The target is peptide methionine sulfoxide reductase MsrB from Luteibacter.

Target sequence: MAADAPKPPQGGNVTLDCFAPDKKPLGSCVEARVVLTDEQWKAKLDGRSYYVTRHEGTEPPYTGPGWDRHDNGLYRCIGCDTALFDSATKFDSGTGWPSFWQPISKRNIVQTDDRSLMEDRTAVSCARCGSHLGHVFDDGPDPTGLRYCMNAVAMHFVPVPGVHITLS

Starting nanobody, numbered sequentially along the chain: DVQLVESGGGLVQPGGSLRLSCAASGDDISDFRMGWYRQAPGKQRELVATISSLGGTKYADSVKGRFTISRDNAKNTVYLQMNSLRPEDTAVYYCNALDYWGVLDTEEYWGQGTLVTVSS

In silico complex, binder last:
């Protein structure tokens, strides 16, 4: 029989850590979970983002927007704008996917065992809206030894605003 | 708040083996990166081995093939199995725990150390 469609996350609230666009920590924040129907998600997201985040898809390597970006800023969830990764933790993994050695906050993501295809993998999803983001691996760099291998289309990048001071 | 207590150090002859243990209390270390460091007299503290929260291990070149780090999260404990010991392995061995909260809050904990002496 056909598998059931993925269930949206339950309603209610979640405690996150919130960040301003310039990466300033805003402290703990309580946010309503984002619970939409599948059709509402399709309407909200473009096709690649929808496929990846709602149906656990993986974008092809070397194709995601900004996969090779190293500019200063934040990576936020494409579905709900929750802060996920600081550019300072991004590194070149050689895989063709954006890779990070830790999240901006453990509260903002959920890690779940994924035993599909006979491999033990740890899936990473957004704590607020349940969007699938990618997987975390144990072959990453110091200090954590972890590689958060993310789909670029599951996130959007918010650059830190520049400040030009030419005179005092 | 995490406390780390090492045990299993002692005097051993070259070629011998020891197993160090690091028992953690005060918090669950399942999400921590754990490690062993050592410091010989008059030398800088150096990394020996690490184990990530997902079980991935890394070793200093000087111990690779002889030492094995492992963790038992159910017992809140990390181990270092040391085989084929050499006089240059003589040092105080320290357990280290790194708790990641992202860029907001990263906490590091150290044990008091356990002495390993390899006497020729």
């Amino acid at each position: 029989m056909a598998a059931d469609a993925p269930k949206p996350p339950q309603g209610g609230n979640v405690t996150l850590d919130c960040f301003a666009p310039d990466k300033k920590p805003l402290g703990s924040c309580v946010e309503a979970r984002v619970v939409l129907t599948d059709e509402q998600w399709k309407a909200k997201l473009d096709g690649r983002s929808y496929y990846v985040t709602r149906h656990e898809g993986t974008e092809p390597p070397y194709t995601g927007p900004g996969w090779d970006r190293h500019d200063n800023g934040l990576y936020r969830c494409i579905g709900c704008d929750t802060a996920l990764f600081d550019s300072a933790t991004k590194f070149d993994s050689g895989t063709g996917w954006p890779s990070f050695w830790q999240p901006i906050s453990k509260r903002n993501i959920v890690q779940t065992d994924d035993r599909s295809l006979m491999e033990d993998r740890t899936a990473v999803s957004c704590a607020r809206c349940g969007s699938h983001l990618g997987h975390v691996f144990d072959d990453g760099p110091d200090p954590t030894g972890l590689r958060y291998c993310m789909n670029a289309v599951a996130m959007h990048f918010v650059p830190v605003p520049g400040v030009h001071i030419t005179l005092s | 708040d995490v406390q780390l207590v090492e045990s299993g150090g002692g005097l051993v002859q070259p070629g011998g083996s020891l197993r160090l243990s690091c028992a953690a209390s005060g918090d669950d270390i399942s999400d921590f990166r754990m490690g062993w460091y050592r410091q010989a007299p008059g030398k800088q503290r150096e990394l020996v081995a690490t184990i990530s929260s997902l079980g991935g291990t890394k070793y200093a070149d000087s111990v690779k093939g002889r030492f094995t780090i492992s963790r038992d999260n159910a017992k809140n404990t990390v181990y270092l199995q040391m085989n084929s010991l050499r006089p240059e392995d003589t040092a105080v061995y320290y357990c280290n725990a790194l708790d990641y909260w992202g860029v907001l809050d990263t906490e590091e904990y150290w044990g008091q150390g356990t002495l390993v002496t390899v006497s020729s």

All structures and effects on binding described here are computed predictions, not measurements.

## Trial 1: Asp31Gly, Leu54Arg, Gly56Arg

With Asp31Gly in CDR1 and Leu54Arg and Gly56Arg in CDR2, computed binding drops sharply, so the starting design stays. Originally, binder Leu54 rests against target Val136, Phe137, Asp138 and Leu146, the Gly56 backbone hydrogen-bonds to target Asp138, and Asp31 grazes target Lys106. The variant has no reliable placement. Arginine may suit the largely hydrophobic patch poorly, but the mutations cannot be judged separately.

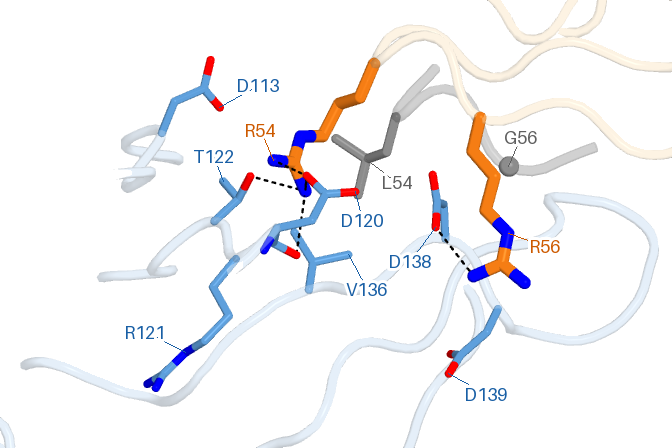
Leu54Arg and Gly56Arg near target Thr122, Val136 and Asp138, with old side chains gray, new ones orange and target residues blue. Each close-up shows one of several predicted models, with close polar atoms joined by dashes; the text goes by what most predictions agree on, which may be fewer bonds.

## Trial 2: Trp101Pro, Gly102Val

Trp101Pro and Gly102Val in CDR3 raise computed binding greatly, giving a new best design so far. Both positions previously only skimmed the target. Now Pro101 forms a backbone-to-backbone hydrogen bond with target Lys106, and Val102 meets target Phe19. Elsewhere, binder Asp31 gains a salt bridge and a backbone hydrogen bond to Lys106, while Tyr100 settles against target Gln102. Adding proline and removing glycine may together stiffen the loop in a shape that fits.

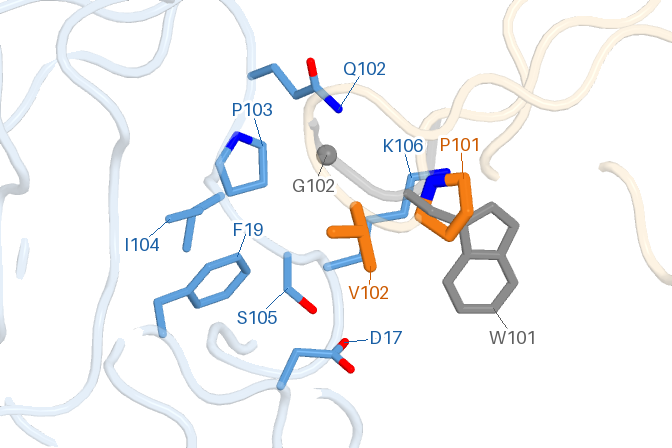
Trp101Pro and Gly102Val beside target Phe19, Ile104, Ser105 and Lys106.

## Trial 3: Lys58Ile

Computed binding goes down with Lys58Ile in CDR2, and the mutation is dropped. Lysine makes a salt bridge with target Asp142 and a hydrogen bond to the backbone of target Gly140. Isoleucine can do neither and only brushes Asp142, which probably explains the decline. Binder Val102 also loses contact with target Phe19.

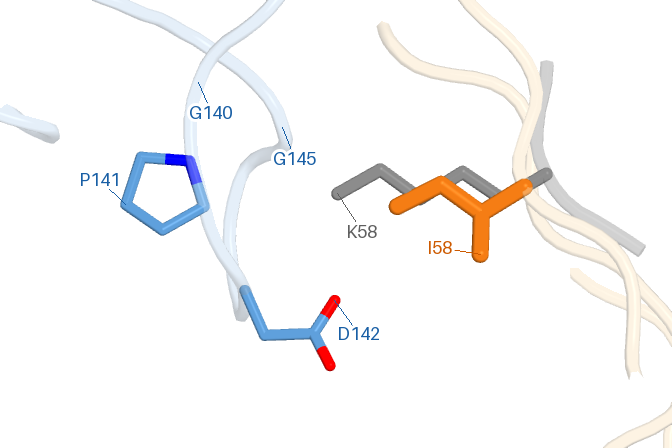
Lys58Ile next to target Gly140, Pro141 and Asp142.

## Trial 4: Leu54Tyr, Lys58Pro

Pairing Leu54Tyr with Lys58Pro sends computed binding far down, and neither is kept. The model cannot place this variant with confidence. Proline lacks the charge that paired with target Asp142, and tyrosine may be too large for leucine's seat by target Val136 and Leu146. Either could be responsible.

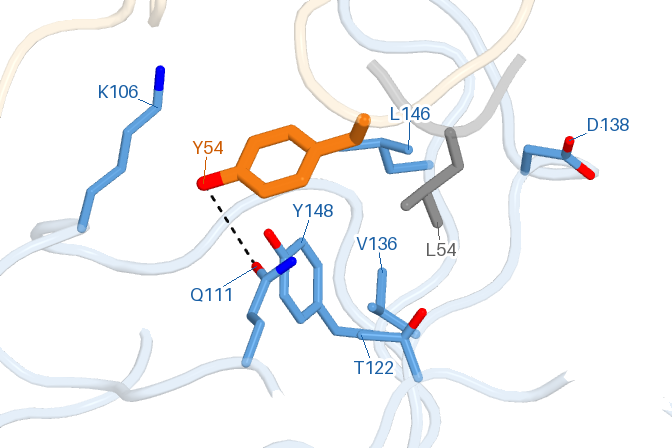
Leu54Tyr among target Val136, Asp138, Leu146 and Tyr148.

## Trial 5: Val102Met

Val102Met in CDR3 leaves computed binding essentially unchanged, so valine stays. Methionine retains the contact with target Phe19, reaches target Asp17 and Ser105, and hydrogen-bonds through its backbone to target Gln102. The added contacts bring no clear benefit, perhaps because ordering a flexible side chain has a cost.

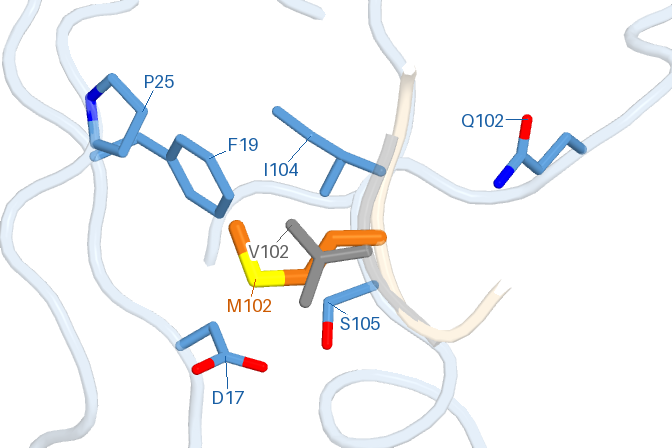
Val102Met with target Asp17, Phe19, Gln102 and Ser105.

## Trial 6: Leu54Arg, Gly56Pro, Tyr100Arg

Computed binding falls steeply when Leu54Arg and Gly56Pro in CDR2 join Tyr100Arg in CDR3, and the set is discarded. No dependable complex emerges. Charged side chains replace both the leucine on the hydrophobic patch and the ring lying against target Gln102, Pro143 and Thr144, while proline restricts the CDR2 backbone. Any of these could disrupt the fit.

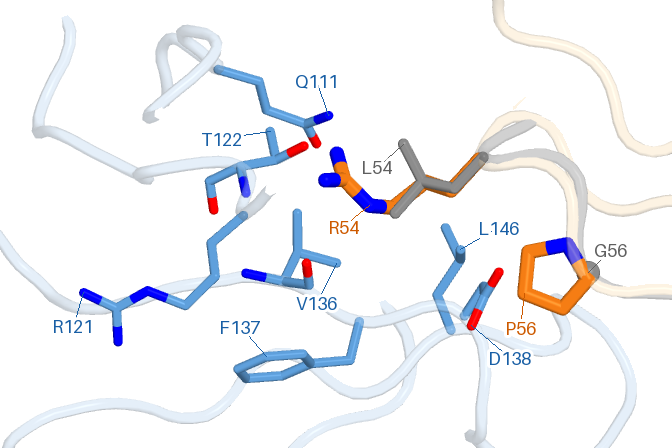
Leu54Arg and Gly56Pro, laid onto the earlier design's pose, near target Val136, Phe137, Asp138 and Leu146.

## Trial 7: Tyr100Phe

With Tyr100Phe alone, computed binding goes up, and this becomes the best design so far. The ring still lies against target Gln102, Pro143 and Thr144, although the residue's backbone hydrogen bond to Gln102 disappears. In the starting design, tyrosine hydrogen-bonded to the target backbone at Pro143 and Thr144, but those bonds were already absent before this trial. Removing a hydroxyl with no partner plausibly makes the ring easier to bury.

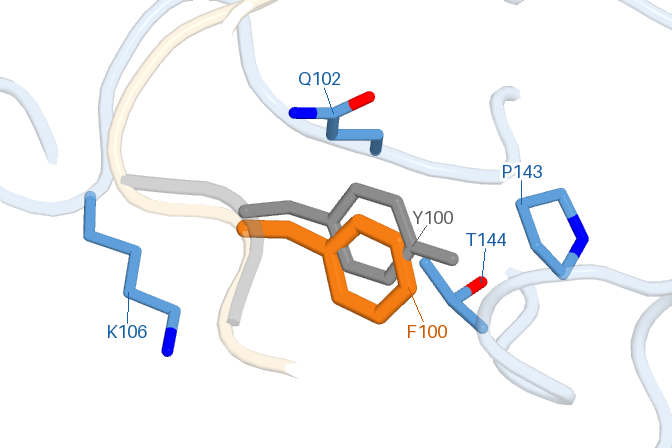
Tyr100Phe against target Gln102, Pro143 and Thr144.

## Trial 8: Ser52Tyr, Gly56Tyr, Phe100Tyr

Ser52Tyr and Gly56Tyr in CDR2, together with Phe100Tyr, lower computed binding greatly and are not adopted. Where serine made little contact, Tyr52 hydrogen-bonds to target Asp142 and touches Thr144 and Gly145. Tyr56 leans on target Asp138 but loses glycine's backbone hydrogen bond, and Tyr100 loses target Gln102. Binder Arg33 gains a hydrogen bond to target Pro143, while Lys58 loses its bond to target Gly140. Undoing trial 7 probably contributes, and the bulkier CDR2 may sit less well despite its new contacts.

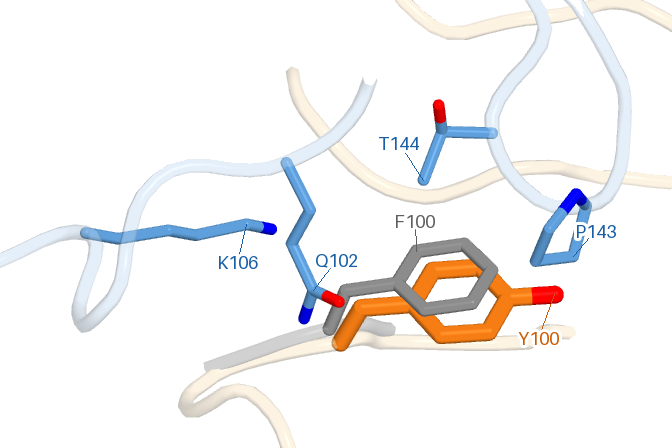
Phe100Tyr beside target Gln102, Pro143 and Thr144.

## Trial 9: Ser52Asn, Val103Ile, Leu104Gly

Ser52Asn in CDR2, with Val103Ile and Leu104Gly in CDR3, moves computed binding up, and all three carry forward. Unlike serine, Asn52 nestles against target Asp138, Gly145 and Leu146, hydrogen-bonding to the backbones of Asp138 and Gly145. Ile103 keeps valine's contacts with target Asp86 and Ile104, including the backbone pairing with Ile104, and trades target Gln102 for Phe19. Binder position 104 has no stable contact before or after.

Meanwhile, binder Val102 shifts from target Phe19 to Asp17, and Gly56 loses its bond to target Asp138. The compact amide and the longer hydrophobic side chain are both plausible sources of the gain, but neither is isolated.

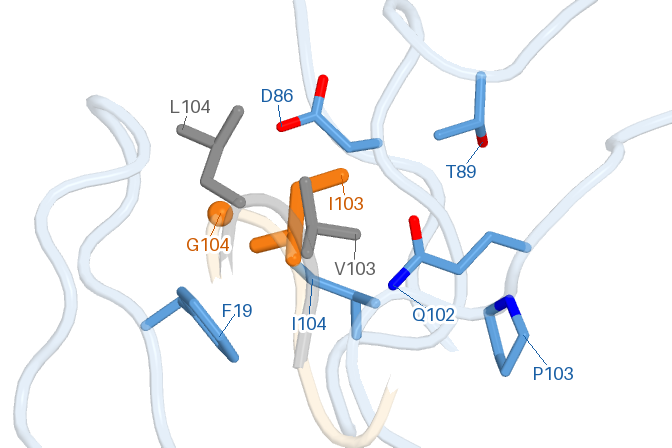
Val103Ile and Leu104Gly near target Phe19, Asp86 and Ile104.

## Trial 10: Ser53Asn, Leu54Gln, Gly55Ser

The adjacent CDR2 mutations Ser53Asn, Leu54Gln and Gly55Ser bring a large fall in computed binding, leaving the best design so far unchanged. The variant's position on the target is uncertain. Binder Ser53 and Gly55 had only glancing contacts, so polar glutamine on the hydrophobic patch is a reasonable suspect, though the loop may also need glycine's flexibility.

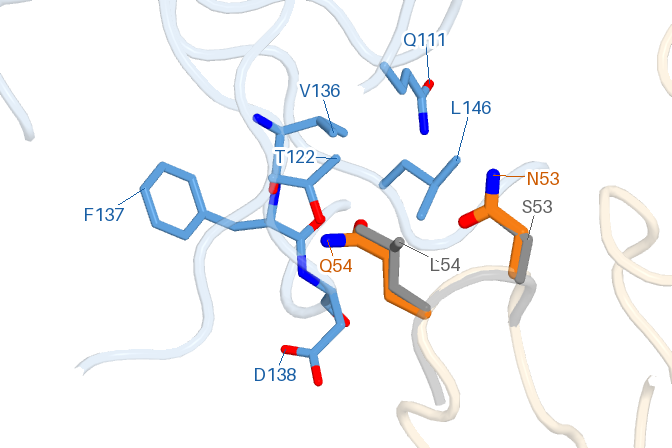
Leu54Gln and Ser53Asn, overlaid on the earlier design's pose, by target Val136, Phe137, Asp138 and Leu146.

## Trial 11: Asp31Glu, Leu54Phe, Phe100Leu

Asp31Glu, Leu54Phe and Phe100Leu, one in each CDR, cut computed binding heavily and are set aside. No trustworthy arrangement is predicted. Each mutation preserves charge or hydrophobicity but alters shape, opposite target Lys106, the Val136 patch and Pro143 respectively. This suggests that similar chemistry is not enough at one or more of these sites.

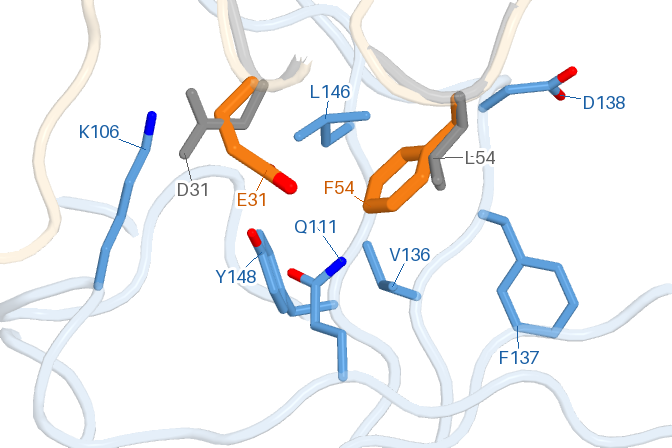
Leu54Phe and Asp31Glu, placed on the earlier design's pose, with target Lys106, Val136, Phe137 and Leu146.

## Trial 12: Leu54Ala

On its own, Leu54Ala drives computed binding far down, so leucine is retained. The model no longer settles on a binding position. Alanine is probably too short to cover target Val136, Phe137, Asp138 and Leu146. This single mutation points to binder Leu54 as an anchor, consistent with the losses in every combination that replaced it.

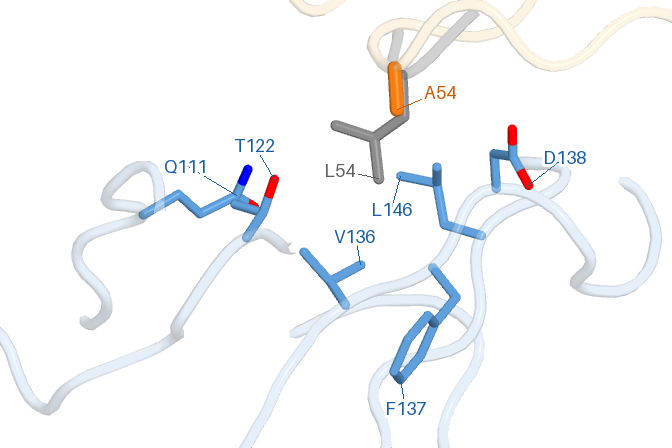
Leu54Ala, superimposed on the earlier design's pose, facing target Val136, Phe137, Asp138 and Leu146.

## Trial 13: Phe100His, Pro101Leu

After Phe100His and Pro101Leu in CDR3, computed binding is much lower, and the pair is rejected. His100 keeps the ring's contacts and adds a backbone hydrogen bond to target Gln102. Leu101 keeps the backbone bond to target Lys106 and also presses against it, and binder Ile103 gains target Thr89. However, binder Asn52 loses its packing against target Asp138, and Val102 loses target Asp17 and Ser105. These mixed changes do not readily explain so large a drop; a more polar ring or a looser loop may matter.

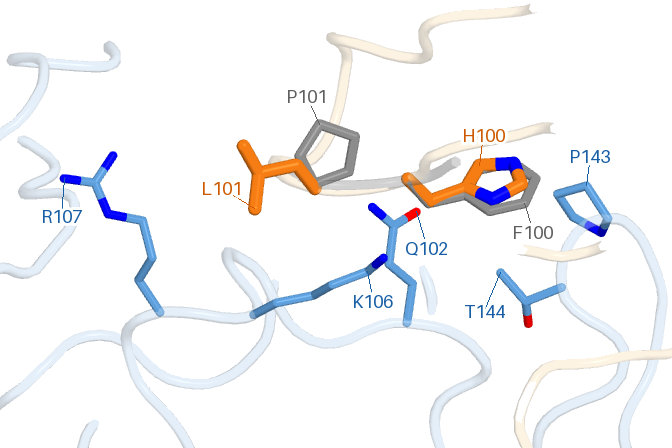
Phe100His and Pro101Leu near target Gln102, Lys106, Pro143 and Thr144.

## Trial 14: Gly56Tyr, Pro101Thr

Combining Gly56Tyr in CDR2 with Pro101Thr in CDR3 reduces computed binding sharply, and neither carries forward. Beforehand, Gly56 only skirts target Asp138 and Pro101 pairs with the backbone of target Lys106; afterward, the complex is too uncertain to read. Added bulk at position 56 or lost rigidity at 101 would fit trials 8 and 13, but neither is tested alone.

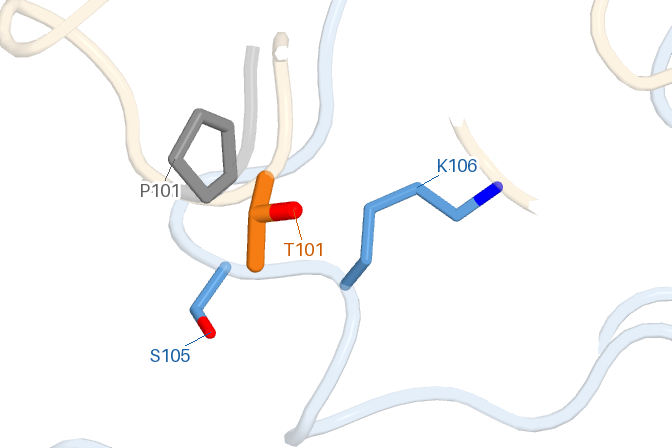
Pro101Thr beside target Ser105 and Lys106.

## Trial 15: Arg33Met

Arg33Met in CDR1 takes computed binding down by a wide margin, so arginine stays. It makes only light contact with target Pro143 and Thr144, yet the methionine variant cannot be placed reliably. The contacts do not explain this. Arginine might support neighboring binder loops or complement the acidic target surface nearby.

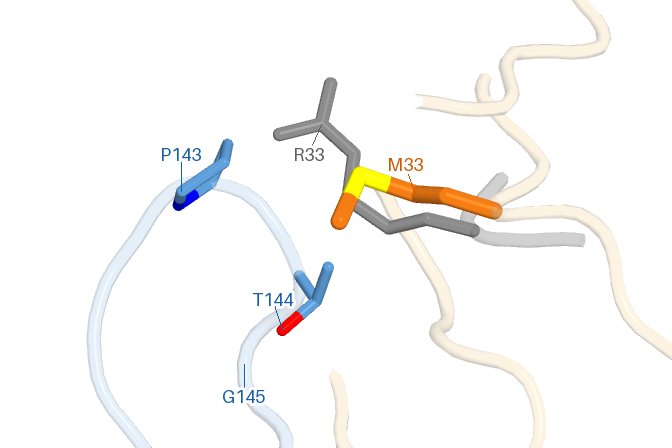
Arg33Met near target Pro143, Thr144 and Gly145.

## The resulting design and what the target favors

The best design overall comes from trial 9 and has far higher computed binding than the start, with a confidently predicted interface. It carries Ser52Asn, Tyr100Phe, Trp101Pro, Gly102Val, Val103Ile and Leu104Gly.

Final sequence: DVQLVESGGGLVQPGGSLRLSCAASGDDISDFRMGWYRQAPGKQRELVATINSLGGTKYADSVKGRFTISRDNAKNTVYLQMNSLRPEDTAVYYCNALDFPVIGDTEEYWGQGTLVTVSS

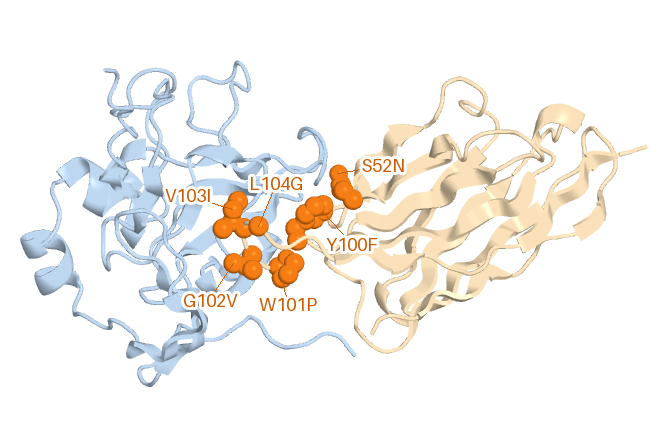
The whole final complex, with the target pale blue, the binder pale orange and side chains that differ from the start as orange spheres.

In CDR2, the predictions favor leucine at binder position 54 against target Val136, Phe137 and Leu146, and lysine at 58 opposite target Asp142. In CDR3, they prefer phenylalanine to tyrosine at 100, over target Pro143 and Thr144. Single mutations support each of these choices, as well as keeping binder Arg33.

Evidence from combined mutations favors a small hydrogen-bonding asparagine at 52, proline at 101, and hydrophobic residues at 102 and 103, with valine and methionine about equal at 102. This CDR3 stretch pairs with the target backbone at Ile104 and Lys106 and covers Phe19. Binder Asp31 and Asp99 supply negative charge for target Lys106, though neither is tested alone.

The predictions argue against shrinking Leu54 or swapping Arg33 or Lys58 for hydrophobic residues. Less directly, they disfavor polar or aromatic residues at 54, replacing Gly56, and giving up Pro101. Extra contacts alone are no reason to expect stronger binding.